# Antibody mutations at the surface of a BcepMu gp16 family protein

The antibody Fv covers a patch of helices and adjoining loops on a phage-associated protein of the BcepMu gp16 family from Gammaproteobacteria.

Target sequence: MNKRQIQARLIERGSNFRQFALGAGYEPRTVTQAVSRWAGKKELPRGRLTYKILRDLSVAIGGEVTPGILGNVE

Starting Fv: VH: EVQLVQSGAEVKKPGESLKISCKGSGYTFTNYDIGWVRQMPGKGLEWMGIIYISTSVTRYSPSFQGQVTISADKSITTAYLQWSSLKASDTAMYYCAREPFRGETDGADLWGQGTLVTVSS VL: DIVMTQTPLSSPVTLGQPASISCRSSQSLVNYFGKNMLSWLQQRPGQPPRLLIYEASNRFSGVPDRFSGSGAGTDFTLKISRVEAEDVGVYYCMQTVEIPDTFGGGTKVEIK

The predicted pose of the binder on its target:
């Protein structure tokens, strides 16, 4: 899923990257950096914080930011 | 009362299968993840992998990828480590440890008592 | 993988005297929030590891204040201000900034 698709899903839910970040206990810049680096990638991140951010974000938007992060691997 | 309780010691022969367990109690199981650590006799600690309890996603150390399977059953708050075919080199103490699910805080703040696995020919 | 190097391998100490353990990482352990993702674990003889220090310098709940952690980036230190008999065991540093988690080789603290 690319960054624009992720942002659109947050907007549909009355949220944005900053509101998601603060509600989940993350620094907003860290969230946007993680999304910018990993959105659309086909592998899971090695960094623990990056993994947690993308997993929490994937839960919040109801879709995988990166394939397999919610256990939906094809 | 918050604890991880592991299954008892095992004595096995090479080629046998084994599944050991780690039961969490006294806390909300899905708010944490469960990692597995090996300690060979007289040696240090080695991280084997983790299961993210809420999603059932597993991540393995490259050294253990394909060598073991990590799993969990949320209905009984239990994580598992299993081998399809044990080797003598699998003789070790195995610990489970929990890690916080979310936020910036990491750390293995709760450890199981360990399961001694002895594999001898 | 991040390599963690502990020194010394063994630290024999007289009761009531200080002990100091060093841990050096092959890469920075600083995450995006500026926190040092370095933990110190204690393993007493015949027991599982237990958490002493997290985020380089924070004592975990129930850990005596004679234990202190310091350092940043790639260089970290655990200090025991006055060693007691119950402090005998092996101490490990552990990084949790990226997978796989990695441990130092351990430092054995013993009474001489």
């Amino acid at each position: 899923m690319n960054k624009r698709q992720i942002q659109a899903r947050l907007i549909e839910r009355g949220s944005n990257f900053r509101q998601f970040a603060l509600g989940a206990g993350y620094e907003p810049r860290t969230v946007t950096q993680a999304v910018s680096r990993w959105a659309g990638k086909k592998e899971l991140p090695r960094g623990r914080l990056t993994y947690k951010i993308l997993r929490d974000l994937s839960v919040a938007i109801g879709g995988e930011v990166t394939p397999g992060i919610l256990g939906n691997v094809e | 009362e918050v604890q991880l309780v592991q299954s008892g010691a095992e004595v096995k022969k090479p080629g046998e299968s084994l599944k050991i367990s780690c039961k969490g109690s006294g806390y909300t199981f899905t708010n944490y993840d469960i990692g597995w650590v090996r300690q060979m006799p007289g040696k240090g600690l080695e991280w084997m992998g983790i299961i993210y309890i809420s999603t059932s996603v597993t991540r393995y150390s490259p050294s253990f990828q394909g060598q073991v399977t990590i799993s969990a059953d949320k209905s009984i708050t239990t994580a598992y480590l299993q081998w399809s075919s044990l080797k003598a080199s699998d003789t070790a103490m195995y610990y489970c440890a929990r890690e916080p699910f979310r936020g910036e805080t990491d750390g293995a703040d709760l450890w199981g008592q360990g399961t001694l696995v002895t594999v001898s020919s | 993988d991040i390599v963690m190097t502990q020194t010394p391998l063994s630290s024999p100490v007289t009761l009531g005297q200080p002990a100091s353990i060093s841990c050096r990482s092959s890469q920075s352990l600083v995450n995006y929030f500026g926190k040092n993702m370095l933990s110190w674990l204690q393993q007493r003889p015949g027991q599982p590891p237990r958490l002493l220090i997290y985020e380089a310098s924070n004592r975990f709940s129930g850990v005596p204040d004679r234990f202190s952690g310091s350092g940043a980036g790639t260089d970290f230190t655990l200090k025991i201000s006055r060693v007691e008999a119950e402090d005998v065991g092996v101490y490990y540093c552990m990084q949790t900034v990226e997978i796989p988690d990695t441990f130092g080789g351990g430092t054995k603290v013993e009474i001489k």

All structures and mutational effects come from computation, not from experiment. Numbering is sequential along each chain. Each mutant is compared with the parent sequence, the best design up to that point.

## 1. Light-chain F33D

Aspartate replaces Phe33 in CDR-L1 of the starting Fv, which has no reliable pose from which to read contacts. The modelled interface improves, and the mutation is carried forward. Asp33 rests against target Leu49; its charge may suit this arginine-rich surface, although it forms no salt bridge.

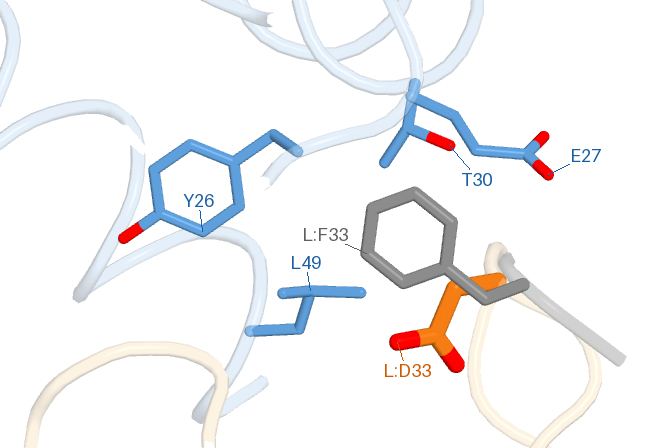
Light-chain F33D, with the old side chain gray, the new one orange, and target Tyr26, Glu27, Thr30 and Leu49 blue. Throughout, dashed lines are the polar contacts of just the one model drawn; the discussion ignores those that don't recur across predictions.

## 2. Light-chain D101R

Asp101 in CDR-L3, which packs and forms a salt bridge with target Arg48, becomes arginine. Predicted affinity falls sharply. No dependable pose remains, probably because repulsion replaces attraction.

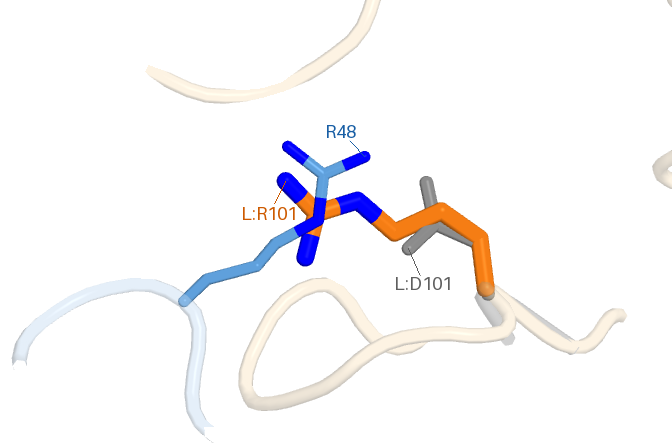
Light-chain D101R, laid onto the parent pose, with target Arg48.

## 3. Heavy-chain V57D

Val57 in CDR-H2 lies against target Leu70 and is changed to aspartate. The modelled interaction gets weaker. The Fv's placement becomes uncertain, suggesting that this hydrophobic contact accommodates a charge poorly.

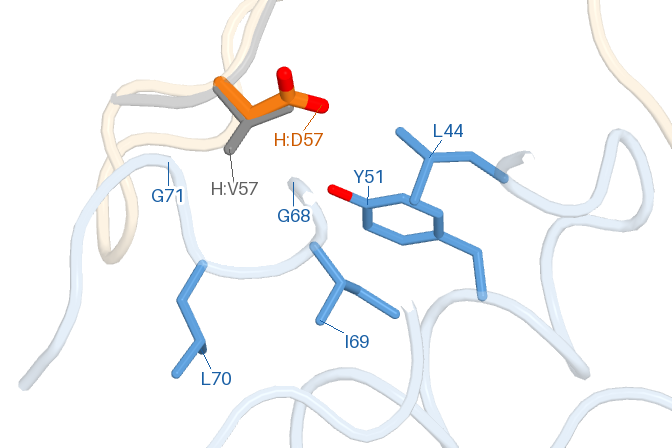
Heavy-chain V57D, laid onto the parent pose, with target Leu44, Tyr51, Ile69 and Leu70.

## 4. Heavy-chain F101Q

Glutamine replaces Phe101, a CDR-H3 residue packed against target Arg55. The mutation is predicted to be neutral and is not kept. The Gln101 backbone hydrogen-bonds to target Lys52, and the ring's packing appears dispensable.

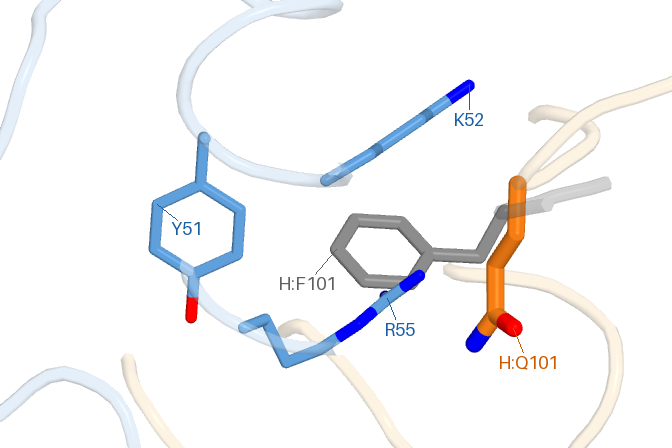
Heavy-chain F101Q with target Tyr51, Lys52 and Arg55.

## 5. Heavy-chain I50V

Ile50 in CDR-H2, which only grazes target Arg48, is shortened to valine. Predicted affinity is essentially unchanged, and the parent sequence stands. Val50 has no persistent target contact, while light-chain Tyr32 gains packing against target Arg37. The lost methyl group probably contributes little.

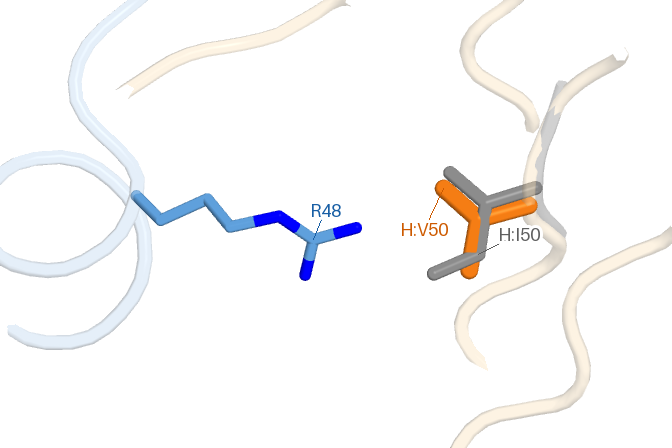
Heavy-chain I50V with target Arg48.

## 6. Light-chain Y32L

Leucine replaces Tyr32 in CDR-L1, a hydrogen-bond partner of target Arg37. Predicted affinity rises, and this mutant becomes the parent sequence. Leu32 packs against target Thr30, to which light-chain Asp33 now hydrogen-bonds. A better fit around that threonine seems to outweigh the lost bond.

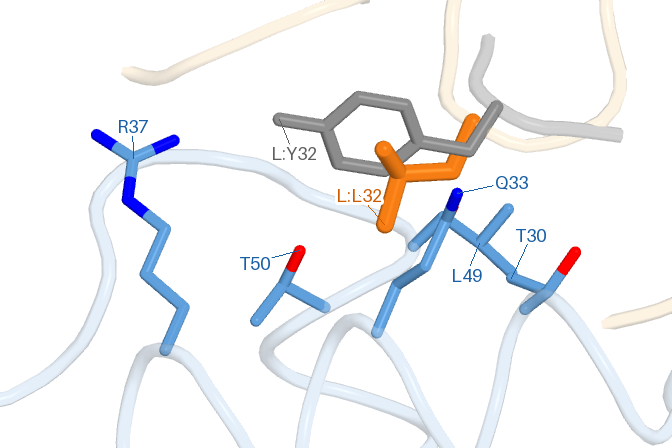
Light-chain Y32L with target Thr30, Gln33, Arg37 and Leu49.

## 7. Light-chain I99D

Ile99 in CDR-L3 packs against target Arg46 and Arg48 and hydrogen-bonds to Arg46 through its backbone. With aspartate here, the modelled interface deteriorates. Asp99 keeps the bond between backbones and forms a salt bridge with Arg48, but this apparently does not repay the loss of packing and other hydrogen bonding.

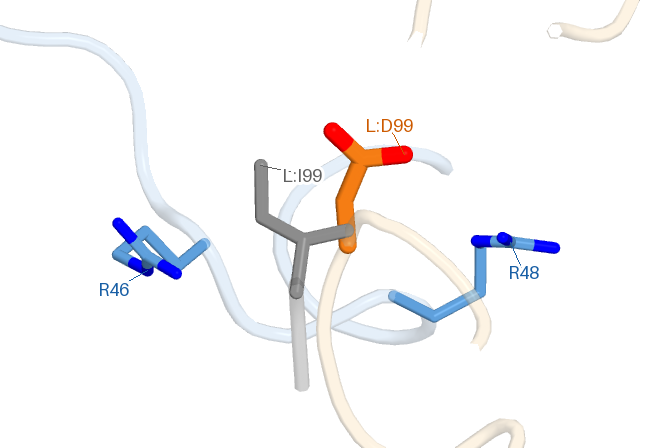
Light-chain I99D with target Arg46 and Arg48.

## 8. Heavy-chain F101S and light-chain I99E

Serine replaces heavy-chain Phe101, which contacts target Lys52 and Arg55, and glutamate replaces light-chain Ile99, which contacts target Arg46 and Arg48. The modelled interaction gets stronger, and both mutations are carried forward.

Ser101 hydrogen-bonds to target Arg55 through its side chain and backbone. Glu99 forms a salt bridge with target Arg48 while preserving the backbone bonding to Arg46, perhaps because it reaches farther than aspartate. Heavy-chain Tyr52 gains a hydrogen bond to target Arg48, and heavy-chain Arg59 gains packing against target Tyr51. Neither mutation can be credited alone.

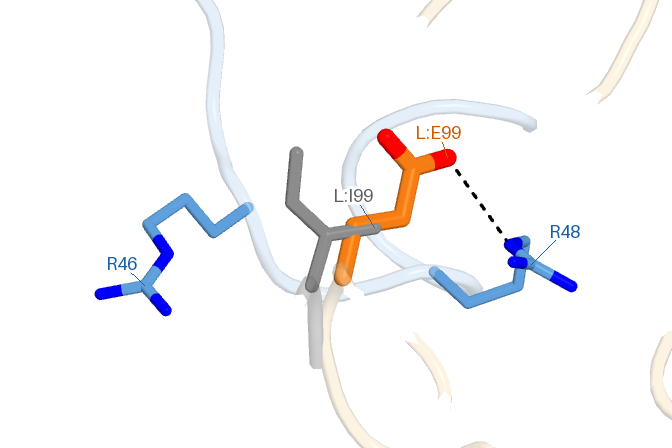
Light-chain I99E with target Arg46 and Arg48.

## 9. Light-chain P100W

Pro100 in CDR-L3, in marginal contact with target Arg46, becomes tryptophan. The mutation is predicted to be strongly deleterious. Trp100 packs against Arg46, and the backbones of light-chain Glu98 and Glu99 gain hydrogen bonds to target Arg48. However, heavy-chain Tyr52, Arg59 and Arg102 lose contacts with target Arg48, Tyr51 and Ala24, respectively. Added bulk or lost rigidity may shift the whole interface.

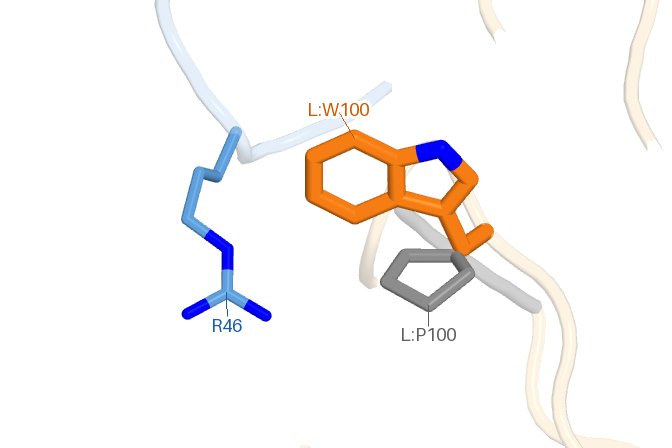
Light-chain P100W with target Arg46.

## 10. Heavy-chain S101W

Tryptophan replaces Ser101 in CDR-H3, whose hydroxyl and backbone bond to target Arg55. Predicted affinity falls. Trp101 keeps the backbone bond and packs against target Arg55 and Asp56, while heavy-chain Arg102 and light-chain Asn31 add contacts with target Ala24 and Leu49, respectively. The small hydroxyl side chain may be worth more than these gains.

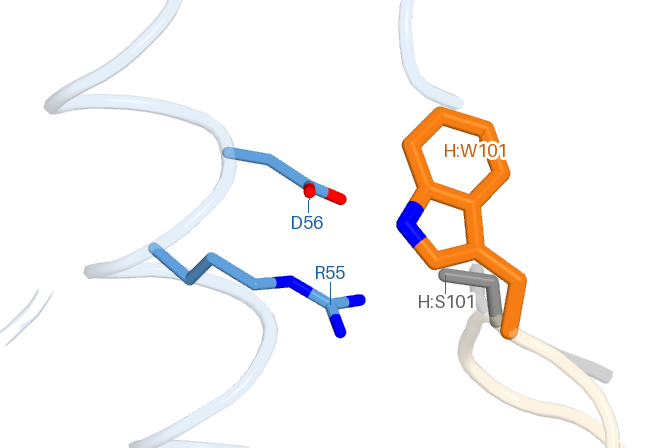
Heavy-chain S101W with target Arg55 and Asp56.

## 11. Heavy-chain Y52R

Tyr52 in CDR-H2 hydrogen-bonds to target Arg48 and lies against target Tyr51. When it becomes arginine, the modelled interface deteriorates severely. The Fv has no well-defined pose, probably because the new charge faces target Arg48, Lys52 and Arg55.

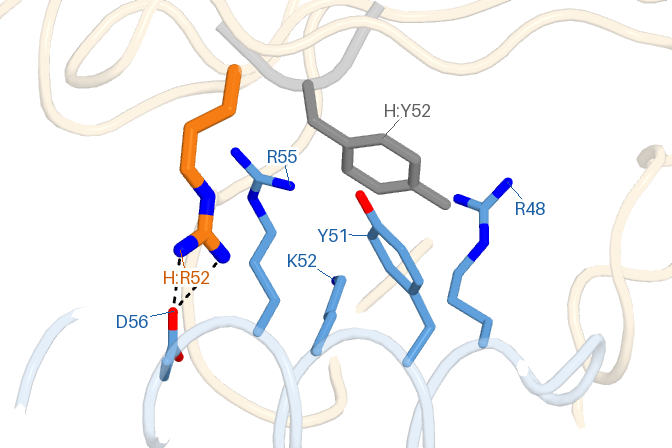
Heavy-chain Y52R with target Arg48, Tyr51, Lys52 and Arg55.

## 12. Heavy-chain Y52S

The same tyrosine, in contact with target Arg48 and Tyr51, now becomes serine. The modelled interaction stays about as strong, and the parent sequence is retained. Ser52 hydrogen-bonds to target Arg55. Heavy-chain Arg59 leaves target Leu44 and Pro45 and approaches the like-charged Arg48, while heavy-chain Gly103 and light-chain Glu99 gain contacts with target Tyr26 and Arg48, respectively. Gains and losses seem to cancel.

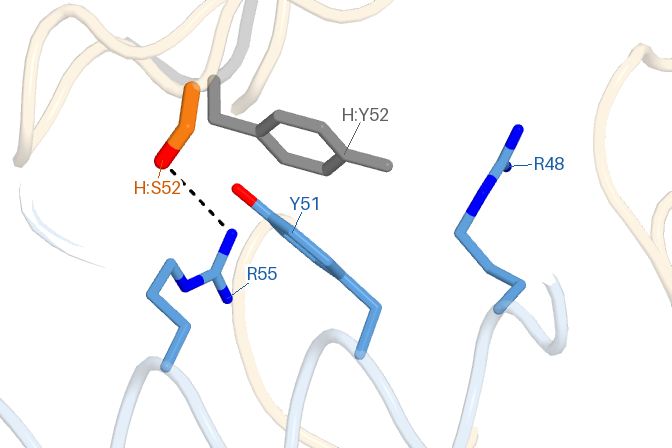
Heavy-chain Y52S with target Arg48, Tyr51 and Arg55.

## 13. Heavy-chain P100E

Glutamate replaces Pro100 in CDR-H3, whose backbone hydrogen-bonds to target Lys52. Predicted affinity holds steady, and the mutation is not adopted. The bond persists and no salt bridge forms, suggesting that mainly the backbone matters here.

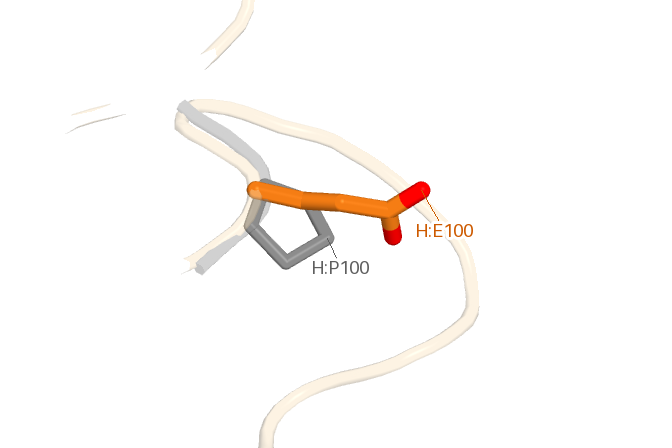
Heavy-chain P100E, with no target residue near enough to draw.

## 14. Heavy-chain D33R

Asp33 in CDR-H1, a salt-bridge partner of target Arg55, becomes arginine. The modelled interaction gets much weaker. No reliable pose emerges, consistent with repulsion between the arginines.

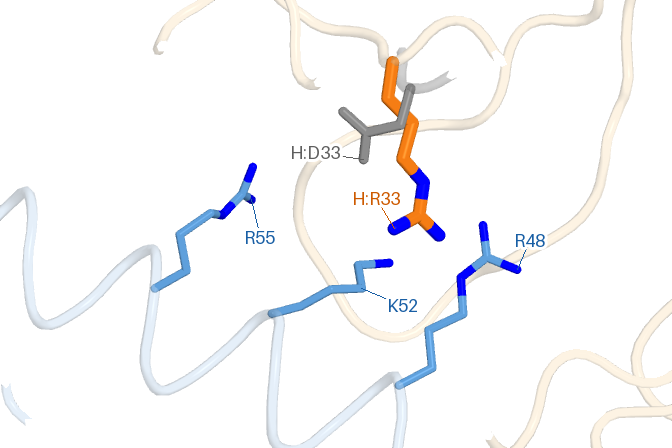
Heavy-chain D33R with target Arg48, Lys52 and Arg55.

## 15. Heavy-chain R102K

Arg102 in CDR-H3 packs against target Ala24 and forms a salt bridge with target Asp56. Its replacement by lysine is predicted to be neutral and is not kept. Lys102 only brushes target Arg55 and Asp56, so the arginine's contacts may contribute little.

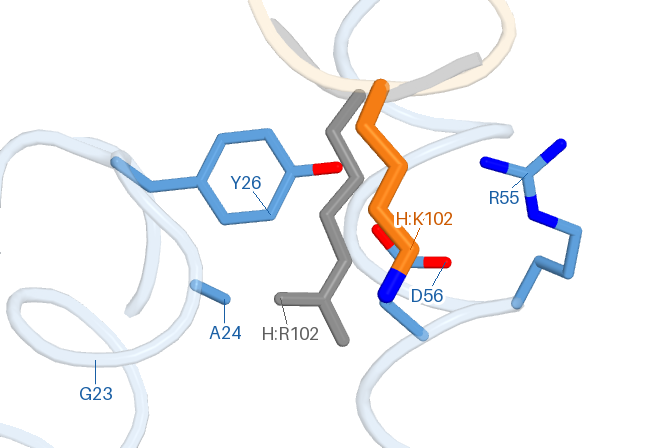
Heavy-chain R102K with target Ala24, Tyr26, Arg55 and Asp56.

## 16. Light-chain V97A and E99R

In CDR-L3, alanine replaces Val97, whose backbone pairs with that of target Arg48, and arginine replaces Glu99, which engages target Arg46 and Arg48. Predicted affinity falls steeply. The Fv can no longer be placed with confidence. Charge reversal is the likelier cause, although the mutations are not tested separately.

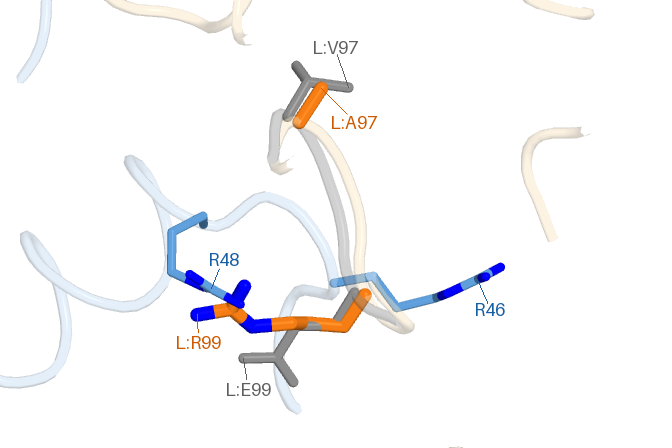
Light-chain V97A and E99R, laid onto the parent pose, with target Arg46 and Arg48.

## 17. Heavy-chain R59L

Leucine replaces Arg59 in CDR-H2, which packs against target Leu44 and Tyr51 and hydrogen-bonds to the backbone of target Pro45. The modelled interface deteriorates greatly. Leu59 scarcely reaches Leu44. Although light-chain Glu99 gains a bond to the backbone of target Gly47, heavy-chain Tyr52, Val57 and Arg102 all lose contacts. Since heavy-chain Y52S tolerates losing the Leu44 and Pro45 contacts, this wider loosening may explain the result.

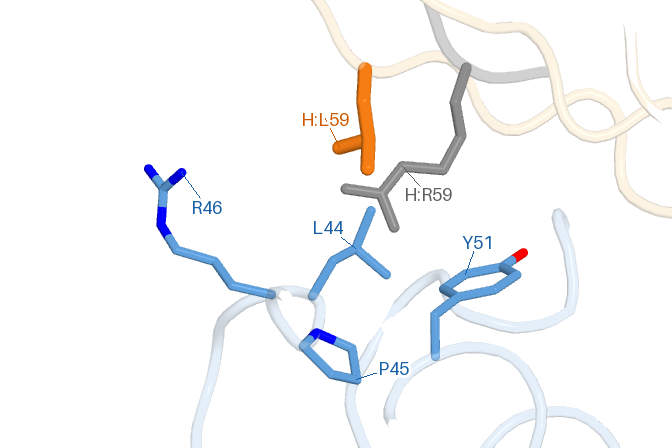
Heavy-chain R59L with target Leu44, Pro45, Arg46 and Tyr51.

## The final design and the target's preferences

The best design is mutant 8, carrying light-chain Y32L, F33D and I99E and heavy-chain F101S. Its predicted affinity is far above that of the starting Fv, and its interface is modelled with confidence.

Final Fv: VH: EVQLVQSGAEVKKPGESLKISCKGSGYTFTNYDIGWVRQMPGKGLEWMGIIYISTSVTRYSPSFQGQVTISADKSITTAYLQWSSLKASDTAMYYCAREPSRGETDGADLWGQGTLVTVSS VL: DIVMTQTPLSSPVTLGQPASISCRSSQSLVNLDGKNMLSWLQQRPGQPPRLLIYEASNRFSGVPDRFSGSGAGTDFTLKISRVEAEDVGVYYCMQTVEEPDTFGGGTKVEIK

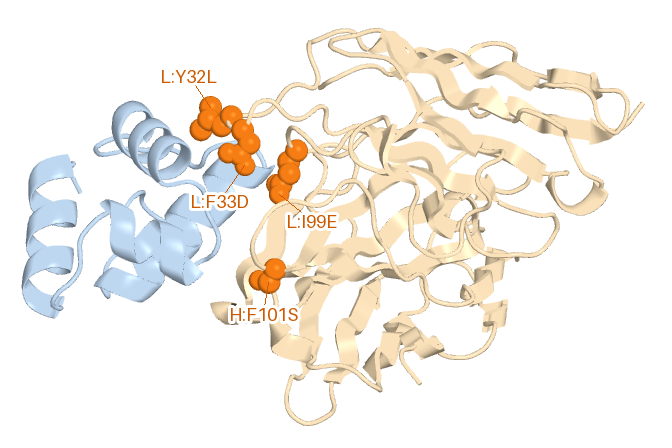
The final complex, with the target pale blue, the binder pale orange and side chains that differ from the start as orange spheres.

The predictions favor acidic side chains facing the target's basic cluster. Heavy-chain Asp33 pairs with target Arg55, and light-chain Glu99 and Asp101 with target Arg48. Further salt bridges, untested by mutation, link heavy-chain Glu99 to target Arg48 and Lys52, and light-chain Asp1 and Glu98 to target Arg46.

Around this core, they favor light-chain Leu32 and Asp33 near target Thr30 and Leu49, hydrophobic heavy-chain Val57 against target Leu70, long heavy-chain Arg59 beside target Tyr51, and probably a small polar residue at heavy-chain 101. Heavy-chain positions 50, 52, 100 and 102 tolerate some change.

The predictions argue against new arginines facing the basic cluster and against tryptophan at light-chain 100 or heavy-chain 101. Negative charge alone is not enough: aspartate is disfavored at heavy-chain 57 and light-chain 99, so an acid appears to need both a suitable environment and sufficient reach.